Scientist: The target is the FAD assembly factor SdhE from Gammaproteobacteria: MSNTPANDGRLRWLLRRGMKELDVLMERYYASRFAQAPVEEKAAFLRLVTLAEDPDIWAWVMGHEAVPAEYEALIEQLRIHR

The starting antibody Fv, numbered sequentially along each chain, is: VH: EVQLQESGAELMKPGASVKISCKATGYISTRRIWEWIKQRPGHSLEWIGEINANFDEKYYNEKVKGKVTFTADASSNTAYMQLSSLTSEDSAVYYCARYADDNIYWGQGTTLTVSS VL: DIELTQSPATLSVTPGDSVSLSCRASQSLLGQLHWYQQKSHESPRLLIKYVTESTSGIPSRFSGSGSGTDFTLSINSVETEDFGVYFCQQEDEVPFTFGGGTKLDIK

The predicted pose of the binder on its target:
């Protein structure tokens, strides 16, 4: 993934969900984990922030719903950096 | 059951402006990101850009900078793309697309013809 | 910009043949690579998302594979309804880009 200003800017506004709990969660993960994350985890994160619905993300992080297989490792990391 | 309905075909003269609309019905997604794509006859698809209607944030392909303006109306779940200073190079089918439910949905396309 | 190079440009086949369509990226992708089918006068139809994932309603004869810079769409036992143009698309970074397309045609 290129680190151009345009792409970094787009990723950062994708992190903004408008829900305080998710905003903090996304920012913490991005600041502390994303750069060192394995390729597969980075891919899952890009997909999650692009496509996933806020209530689903919250339910997965809180353990209220089963986590889809493609997001299992990522959601564990989001929980750790919560 | 997400459906994207675009406005009808347009026949325009060079130098004019046109506004294409795209209305989403069915599923309401918390991700209000609209994609716009151009396809000239016999050519591949070209990404024009996107608008995040939640925060009025926009990215334009550099190739269309100054040509295109995105807007959106959250209350009617409708996005708009305005093209200005039309030339024959703008003749194409214009698609909108939107993410919902881990999928990507496309409008039916709006054909724009620019001729003298 | 990430360039996607599709090959061949045209592929002529007989129904029942199995084919592979190539998409090569100018830099390594994080798996945000999708395949679309477009028939004449229609909007693109998403076939495969995220390199390998089928979408709802897509026949099982379509499959995707690849990683890094090299990606493949496979069609096992082509049917007459499969003729059209196939595009790959990346969403790894803006600007999002499409390949030039592979036209699947009757031999």
């Amino acid at each position: 993934m290129s680190n151009t200003p345009a792409n970094d800017g787009r990723l950062r506004w994708l992190l903004r969900r408008g829900m305080k709990e998710l905003d903090v969660l996304m920012e913490r993960y991005y600041a502390s984990r994303f750069a060192q994350a394995p390729v597969e985890e980075k891919a899952a994160f890009l997909r999650l922030v692009t496509l996933a619905e806020d209530p689903d993300i919250w339910a997965w992080v809180m353990g209220h719903e089963a986590v889809p297989a493609e997001y299992e490792a990522l959601i564990e990391q989001l929980r750790i950096h919560r | 059951e997400v459906q994207l309905q675009e406005s009808g075909a347009e026949l325009m003269k060079p130098g004019a402006s046109v506004k294409i609309s795209c209305k989403a019905t069915g599923y309401i997604s918390t991700r209000r990101i609209w994609e716009w794509i151009k396809q000239r006859p016999g050519h591949s698809l070209e990404w024009i850009g996107e608008i995040n209607a939640n925060f009025d944030e926009k990215y334009y392909n550099e190739k269309v900078k100054g040509k295109v303006t995105f807007t959106a109306d959250a209350s009617s779940n409708t996005a708009y793309m305005q093209l200005s200073s039309l030339t024959s190079e703008d003749s194409a089918v214009y698609y909108c697309a939107r993410y919902a439910d881990d999928n990507i949905y496309w409008g039916q396309g709006t054909t724009l013809t620019v001729s003298s | 910009d990430i360039e996607l190079t599709q090959s061949p440009a045209t592929l002529s086949v007989t129904p029942g043949d199995s084919v592979s369509l190539s998409c090569r990226a100018s830099q390594s992708l994080l798996g945000q690579l999708h395949w679309y089918q477009q028939k004449s006068h229609e909007s693109p139809r998403l076939l495969i998302k995220y390199v390998t994932e089928s979408t709802s309603g897509i026949p099982s004869r379509f499959s995707g594979s690849g990683s890094g810079t090299d990606f493949t769409l496979s069609i096992n036992s082509v049917e007459t309804e499969d003729f059209g143009v196939y595009f790959c698309q990346q969403e790894d970074e803006v600007p999002f880009t499409f390949g030039g397309g592979t036209k699947l045609d009757i031999k």

Colleague: Every structure and binding effect we discuss is computed, not measured.

Scientist: Would the binder bind better or worse after heavy S29G and A100G with light L30I and V94I?

Colleague: Better, by prediction, so this becomes the running best. In CDR-L1, light I30 trades target M1 for L46 while staying against V39, K42 and A43, perhaps fitting that helix more snugly. Light I94 keeps valine's contacts. Heavy G29 gives up a hydrogen bond to target E53, and heavy G100 only grazes the target. No swap earns the credit alone.

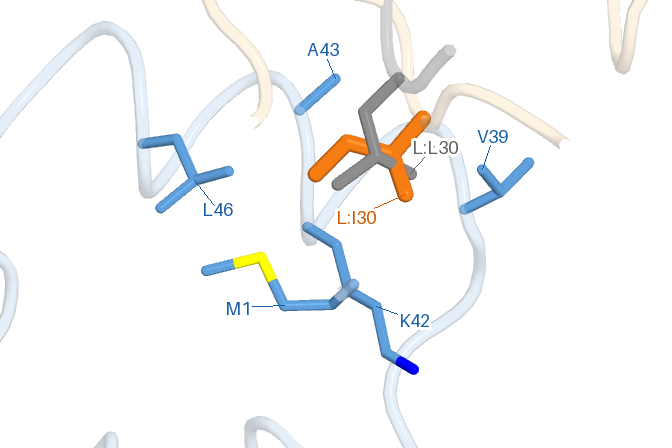
Light L30I with target M1, V39, K42, A43 and L46; the old side chain is gray, the new one orange and the target blue. Here and below, any dashes link polar atoms that lie close in one sampled model; a bond that most other predictions lack is treated as absent in the text.

Scientist: Does heavy I33P with light I30L, Y50H and F96V improve or worsen binding?

Colleague: The prediction worsens greatly, and no reliable pose emerges. Previously, heavy I33 rests on target W13, light I30 on the helix around A43, light Y50 on R47 and L51, and light F96 on R10. Disturbing so much packing at once may be too much.

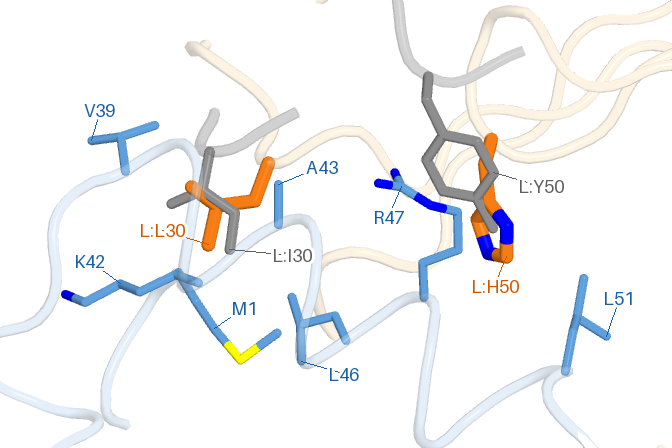
Light I30L and Y50H with target residues including A43, L46, R47 and L51.

Scientist: Is the mutant with heavy E50D and light I94F predicted to be the better binder?

Colleague: No, far worse. Heavy D50 in CDR-H2 keeps the salt bridge to target R10 but no longer packs against it. In CDR-L3, light F94 reaches target G9 and R10 but loses A6 and N7, including the backbone hydrogen bond. The ring may be too bulky there.

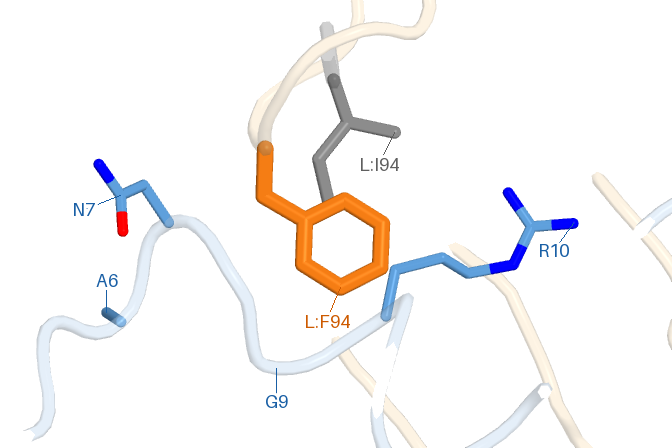
Light I94F with target A6, N7, G9 and R10.

Scientist: What is the expected affinity change for heavy R31E and G100W?

Colleague: A decrease. Heavy R31 in CDR-H1 sits near the like-charged target R17, yet packs on it and hydrogen-bonds to the V49 backbone. Glutamate loses these contacts and meets another like charge, target E53. Heavy W100 finds no lasting contact to compensate.

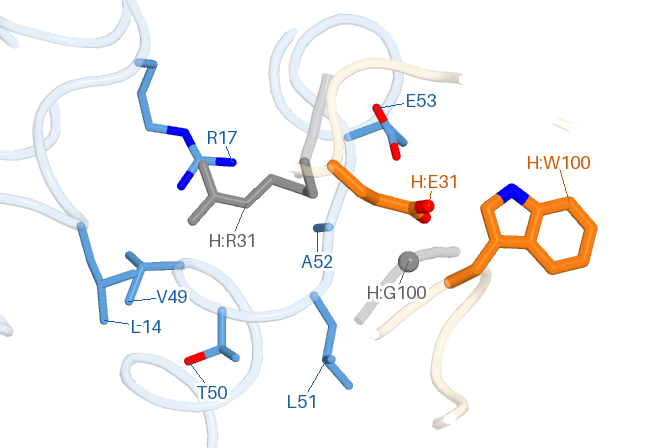
Heavy R31E and G100W with target residues including R17, V49 and E53.

Scientist: What is predicted for heavy G100A and D102L with light E93N and I94V?

Colleague: Decline. In CDR-H3, heavy L102 exchanges a salt bridge to target R47 for packing on L51, A52, W60 and Y71 and a backbone bond to L51. Heavy A100 still just brushes the target. Light N93 shifts from target S2 to A6 and N7, light V94 retains only N7 packing, and heavy Y59 lets go of G9 and R10. Those losses may outweigh the gains.

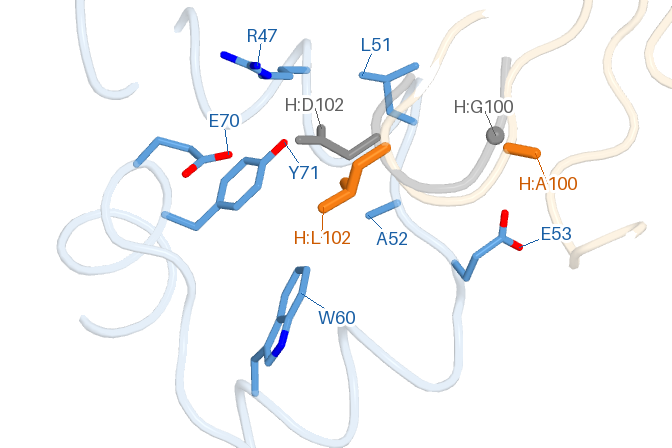
Heavy D102L and G100A with target residues including R47, L51, A52 and Y71.

Scientist: How do heavy E50D and Y99M alter the interaction?

Colleague: It is predicted to weaken. The shorter heavy D50 again keeps its salt bridge to target R10 without the packing. Heavy M99 holds target L51 but not T50, which tyrosine also covers, and heavy D102 loses its bridge to R47. Shape seems to matter alongside charge.

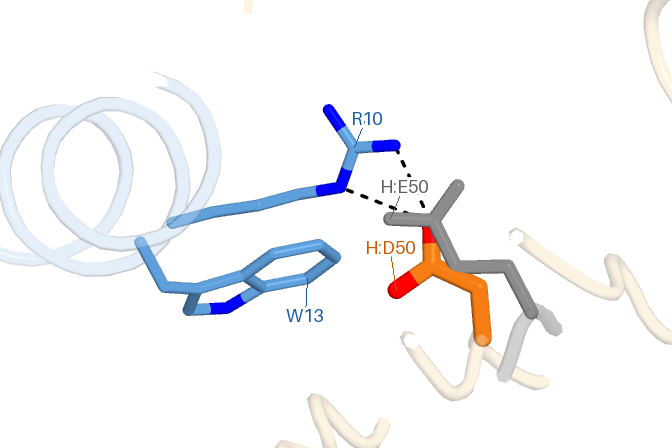
Heavy E50D with target R10 and W13.

Scientist: Would binding be better or worse after heavy Y27N and G100P with light Y50F and E53D?

Colleague: Worse, the model suggests. In CDR-L2, light F50 still packs on target R47 and L51, and light D53 still pairs with R47. The heavy swaps remove only glancing contacts. The contacts don't explain this well, though proline might constrain CDR-H3.

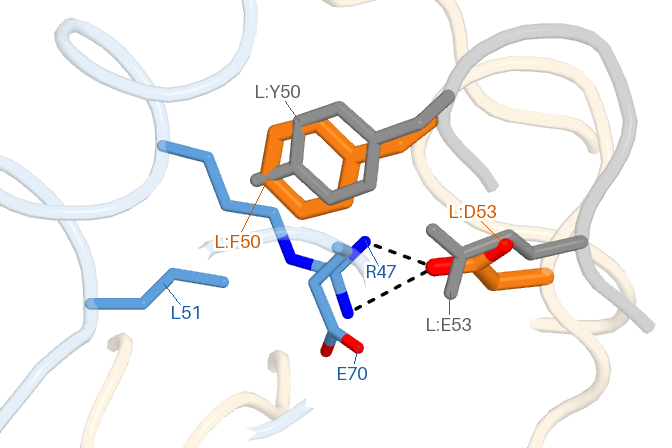
Light Y50F and E53D with target R47, L51 and E70.

Scientist: Do heavy F55R and light K49S improve or worsen binding?

Colleague: They worsen it sharply in the prediction, leaving no dependable pose. Heavy F55 lies against target R16, so arginine there could bring repulsion. Serine removes a framework lysine near target R47, which sounds helpful, but the effects can't be separated.

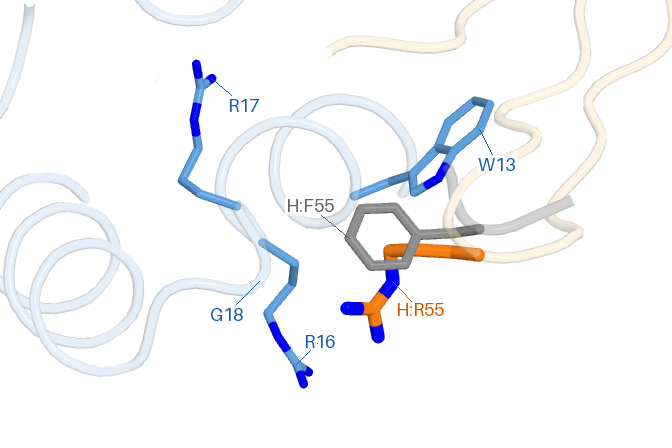
Heavy F55R with target W13, R16, R17 and G18.

Scientist: Is the light K49W and E53W mutant predicted to bind better?

Colleague: No, worse. Light W49 replaces a like charge near target R47 with packing on L51, and light W53 lies against R47 and E70. But R47 loses its salt bridges to light E53 and heavy D102. Aromatic bulk seems a poor substitute for them.

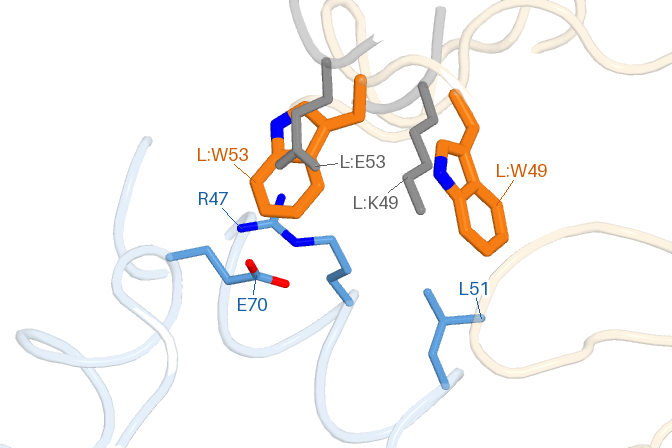
Light E53W and K49W with target R47, L51 and E70.

Scientist: What affinity change is expected from heavy D102L and light Y50D?

Colleague: A drop. Heavy L102 again packs around target L51 instead of pairing with R47. Light D50 makes its own salt bridge to R47, but loses tyrosine's contact with L51, and light E53's bridge disappears. The new acid apparently cannot repay those losses.

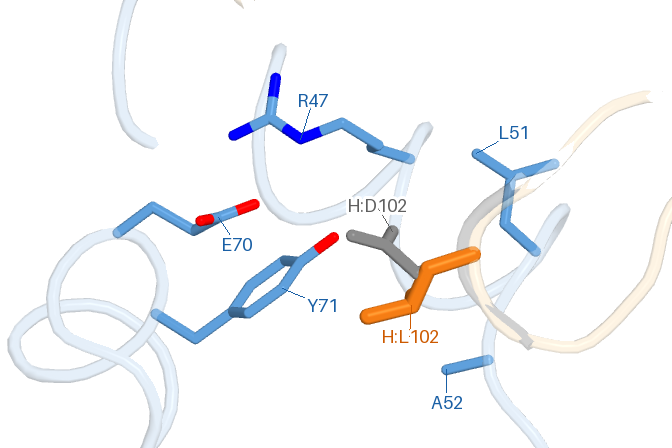
Heavy D102L with target R47, L51, A52, E70 and Y71.

Scientist: What is the predicted consequence of heavy Y27N and light K49E, briefly?

Colleague: A steep decline. Light E49 turns the like-charge approach to target R47 into a salt bridge, which looks favorable. Heavy N27 loses a faint contact with target E53, and the light chain loses contacts with V39 and S2. These changes hardly explain so large a fall.

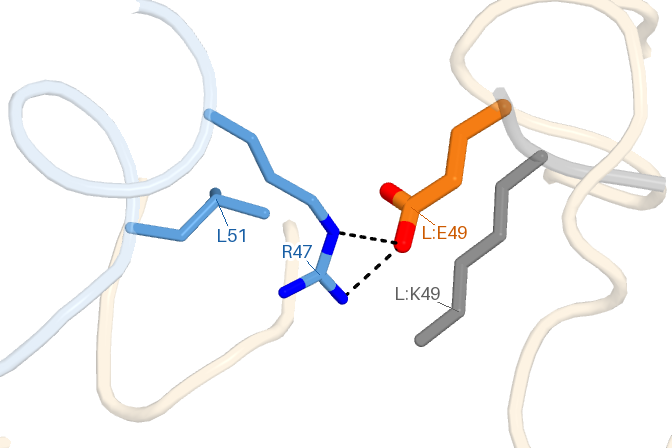
Light K49E with target R47 and L51.

Scientist: How do heavy K58A and light G31L alter the interaction?

Colleague: It is predicted to strengthen, and this is the new running best. Light G31 has no lasting contact, whereas leucine packs on target E40 and A43, extending CDR-L1's hold on that helix. Heavy 58 stays off the target, though heavy Y59 gains A6 and heavy D101 gains backbone bonds to L51 and E53. The leucine is a plausible contributor, but isn't tested alone.

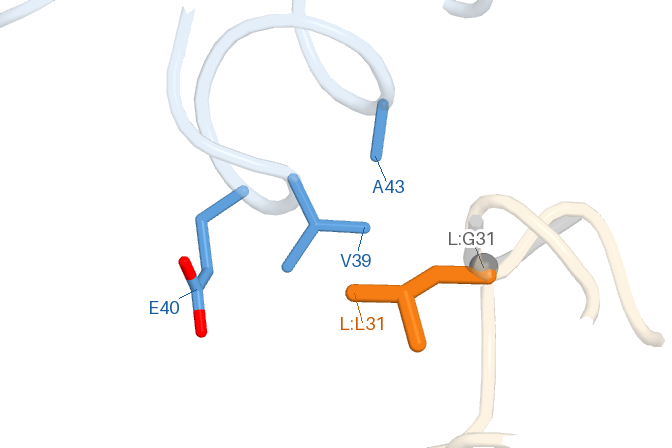
Light G31L with target V39, E40 and A43.

Scientist: Would binding be better or worse after heavy I33L and D101N?

Colleague: Better, as modelled, so both join the running best. Heavy L33 packs on target W13, which isoleucine by now only skims. Heavy N101 keeps the backbone bonds to target L51 and E53 while shedding a negative charge near D56, which probably eases repulsion.

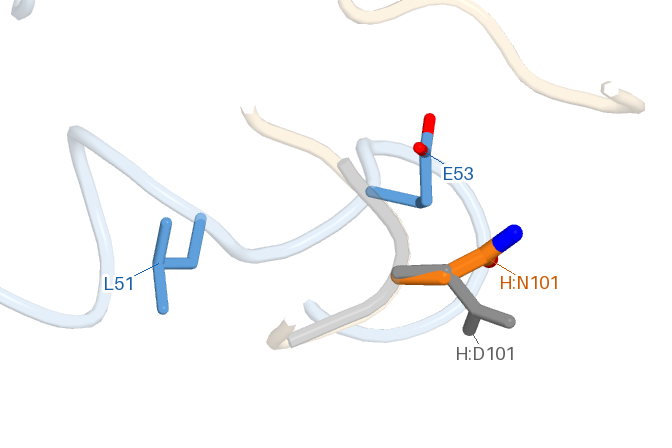
Heavy D101N with target L51 and E53.

Scientist: Do heavy R31Q and light E93L improve or worsen binding?

Colleague: They are expected to worsen it. Heavy Q31 avoids the like charge of target R17, keeps the V49 bond and gains L14, but loses hydrogen bonds to T50 and E53. Light L93 packs more closely on target S2 and N7, while heavy E57 loses its salt bridge to R16. The lost polar contacts may dominate.

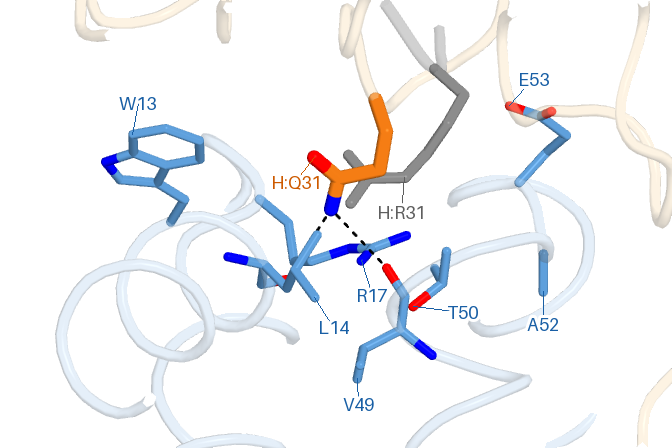
Heavy R31Q with target residues including L14, R17, V49, T50 and E53.

Scientist: Is the mutant with heavy L33I and light D92L predicted to bind better?

Colleague: No, about the same, so the running best stands. Isoleucine packs on target W13 here as leucine does, and light L92, like the aspartate, only skirts the target. Heavy R31 loses its hydrogen bonds to target V49 and T50 but gains packing on T50.

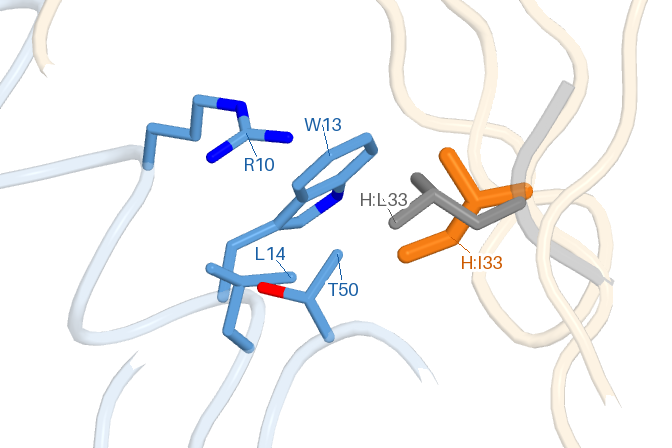
Heavy L33I with target R10, W13, L14 and T50.

Scientist: Which design is best overall?

Colleague: The one carrying heavy S29G, I33L, K58A, A100G and D101N with light L30I, G31L and V94I. It is predicted to bind far better than the start, with a confidently modelled interface: VH: EVQLQESGAELMKPGASVKISCKATGYIGTRRLWEWIKQRPGHSLEWIGEINANFDEAYYNEKVKGKVTFTADASSNTAYMQLSSLTSEDSAVYYCARYGNDNIYWGQGTTLTVSS VL: DIELTQSPATLSVTPGDSVSLSCRASQSLILQLHWYQQKSHESPRLLIKYVTESTSGIPSRFSGSGSGTDFTLSINSVETEDFGVYFCQQEDEIPFTFGGGTKLDIK

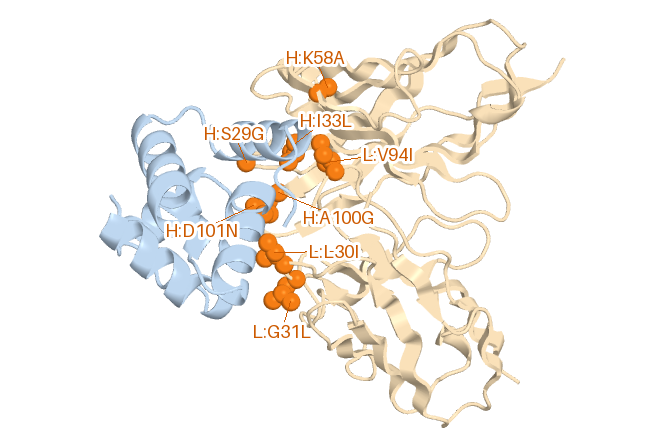
The final complex, with the target pale blue, the binder pale orange and side chains that differ from the start as orange spheres.

Scientist: What does this target want from a binder?

Colleague: The predictions favor acids facing its arginines: heavy E50 at R10, heavy E57 at R16, and heavy D102 and light E53 at R47. They favor aromatic packing too, with heavy Y59 and light F96 at target R10, heavy F55 at R16, and heavy Y99 and light Y50 at L51.

Medium aliphatic side chains suit light 30 and 31 around target A43, light 94 near N7, and heavy 33 on W13. Around target V49 to E53, the favored arrangement is hydrogen bonding from heavy T30, R31 and a neutral N101, with glycine at heavy 100.

Avoid trading the R47 salt bridges for hydrophobic bulk, shortening heavy E50 or putting a ring at light 94. Be wary of removing an apparent charge clash, since every mutant replacing heavy R31 or light K49 is predicted to bind worse. All these swaps come in combinations, so each preference remains an inference.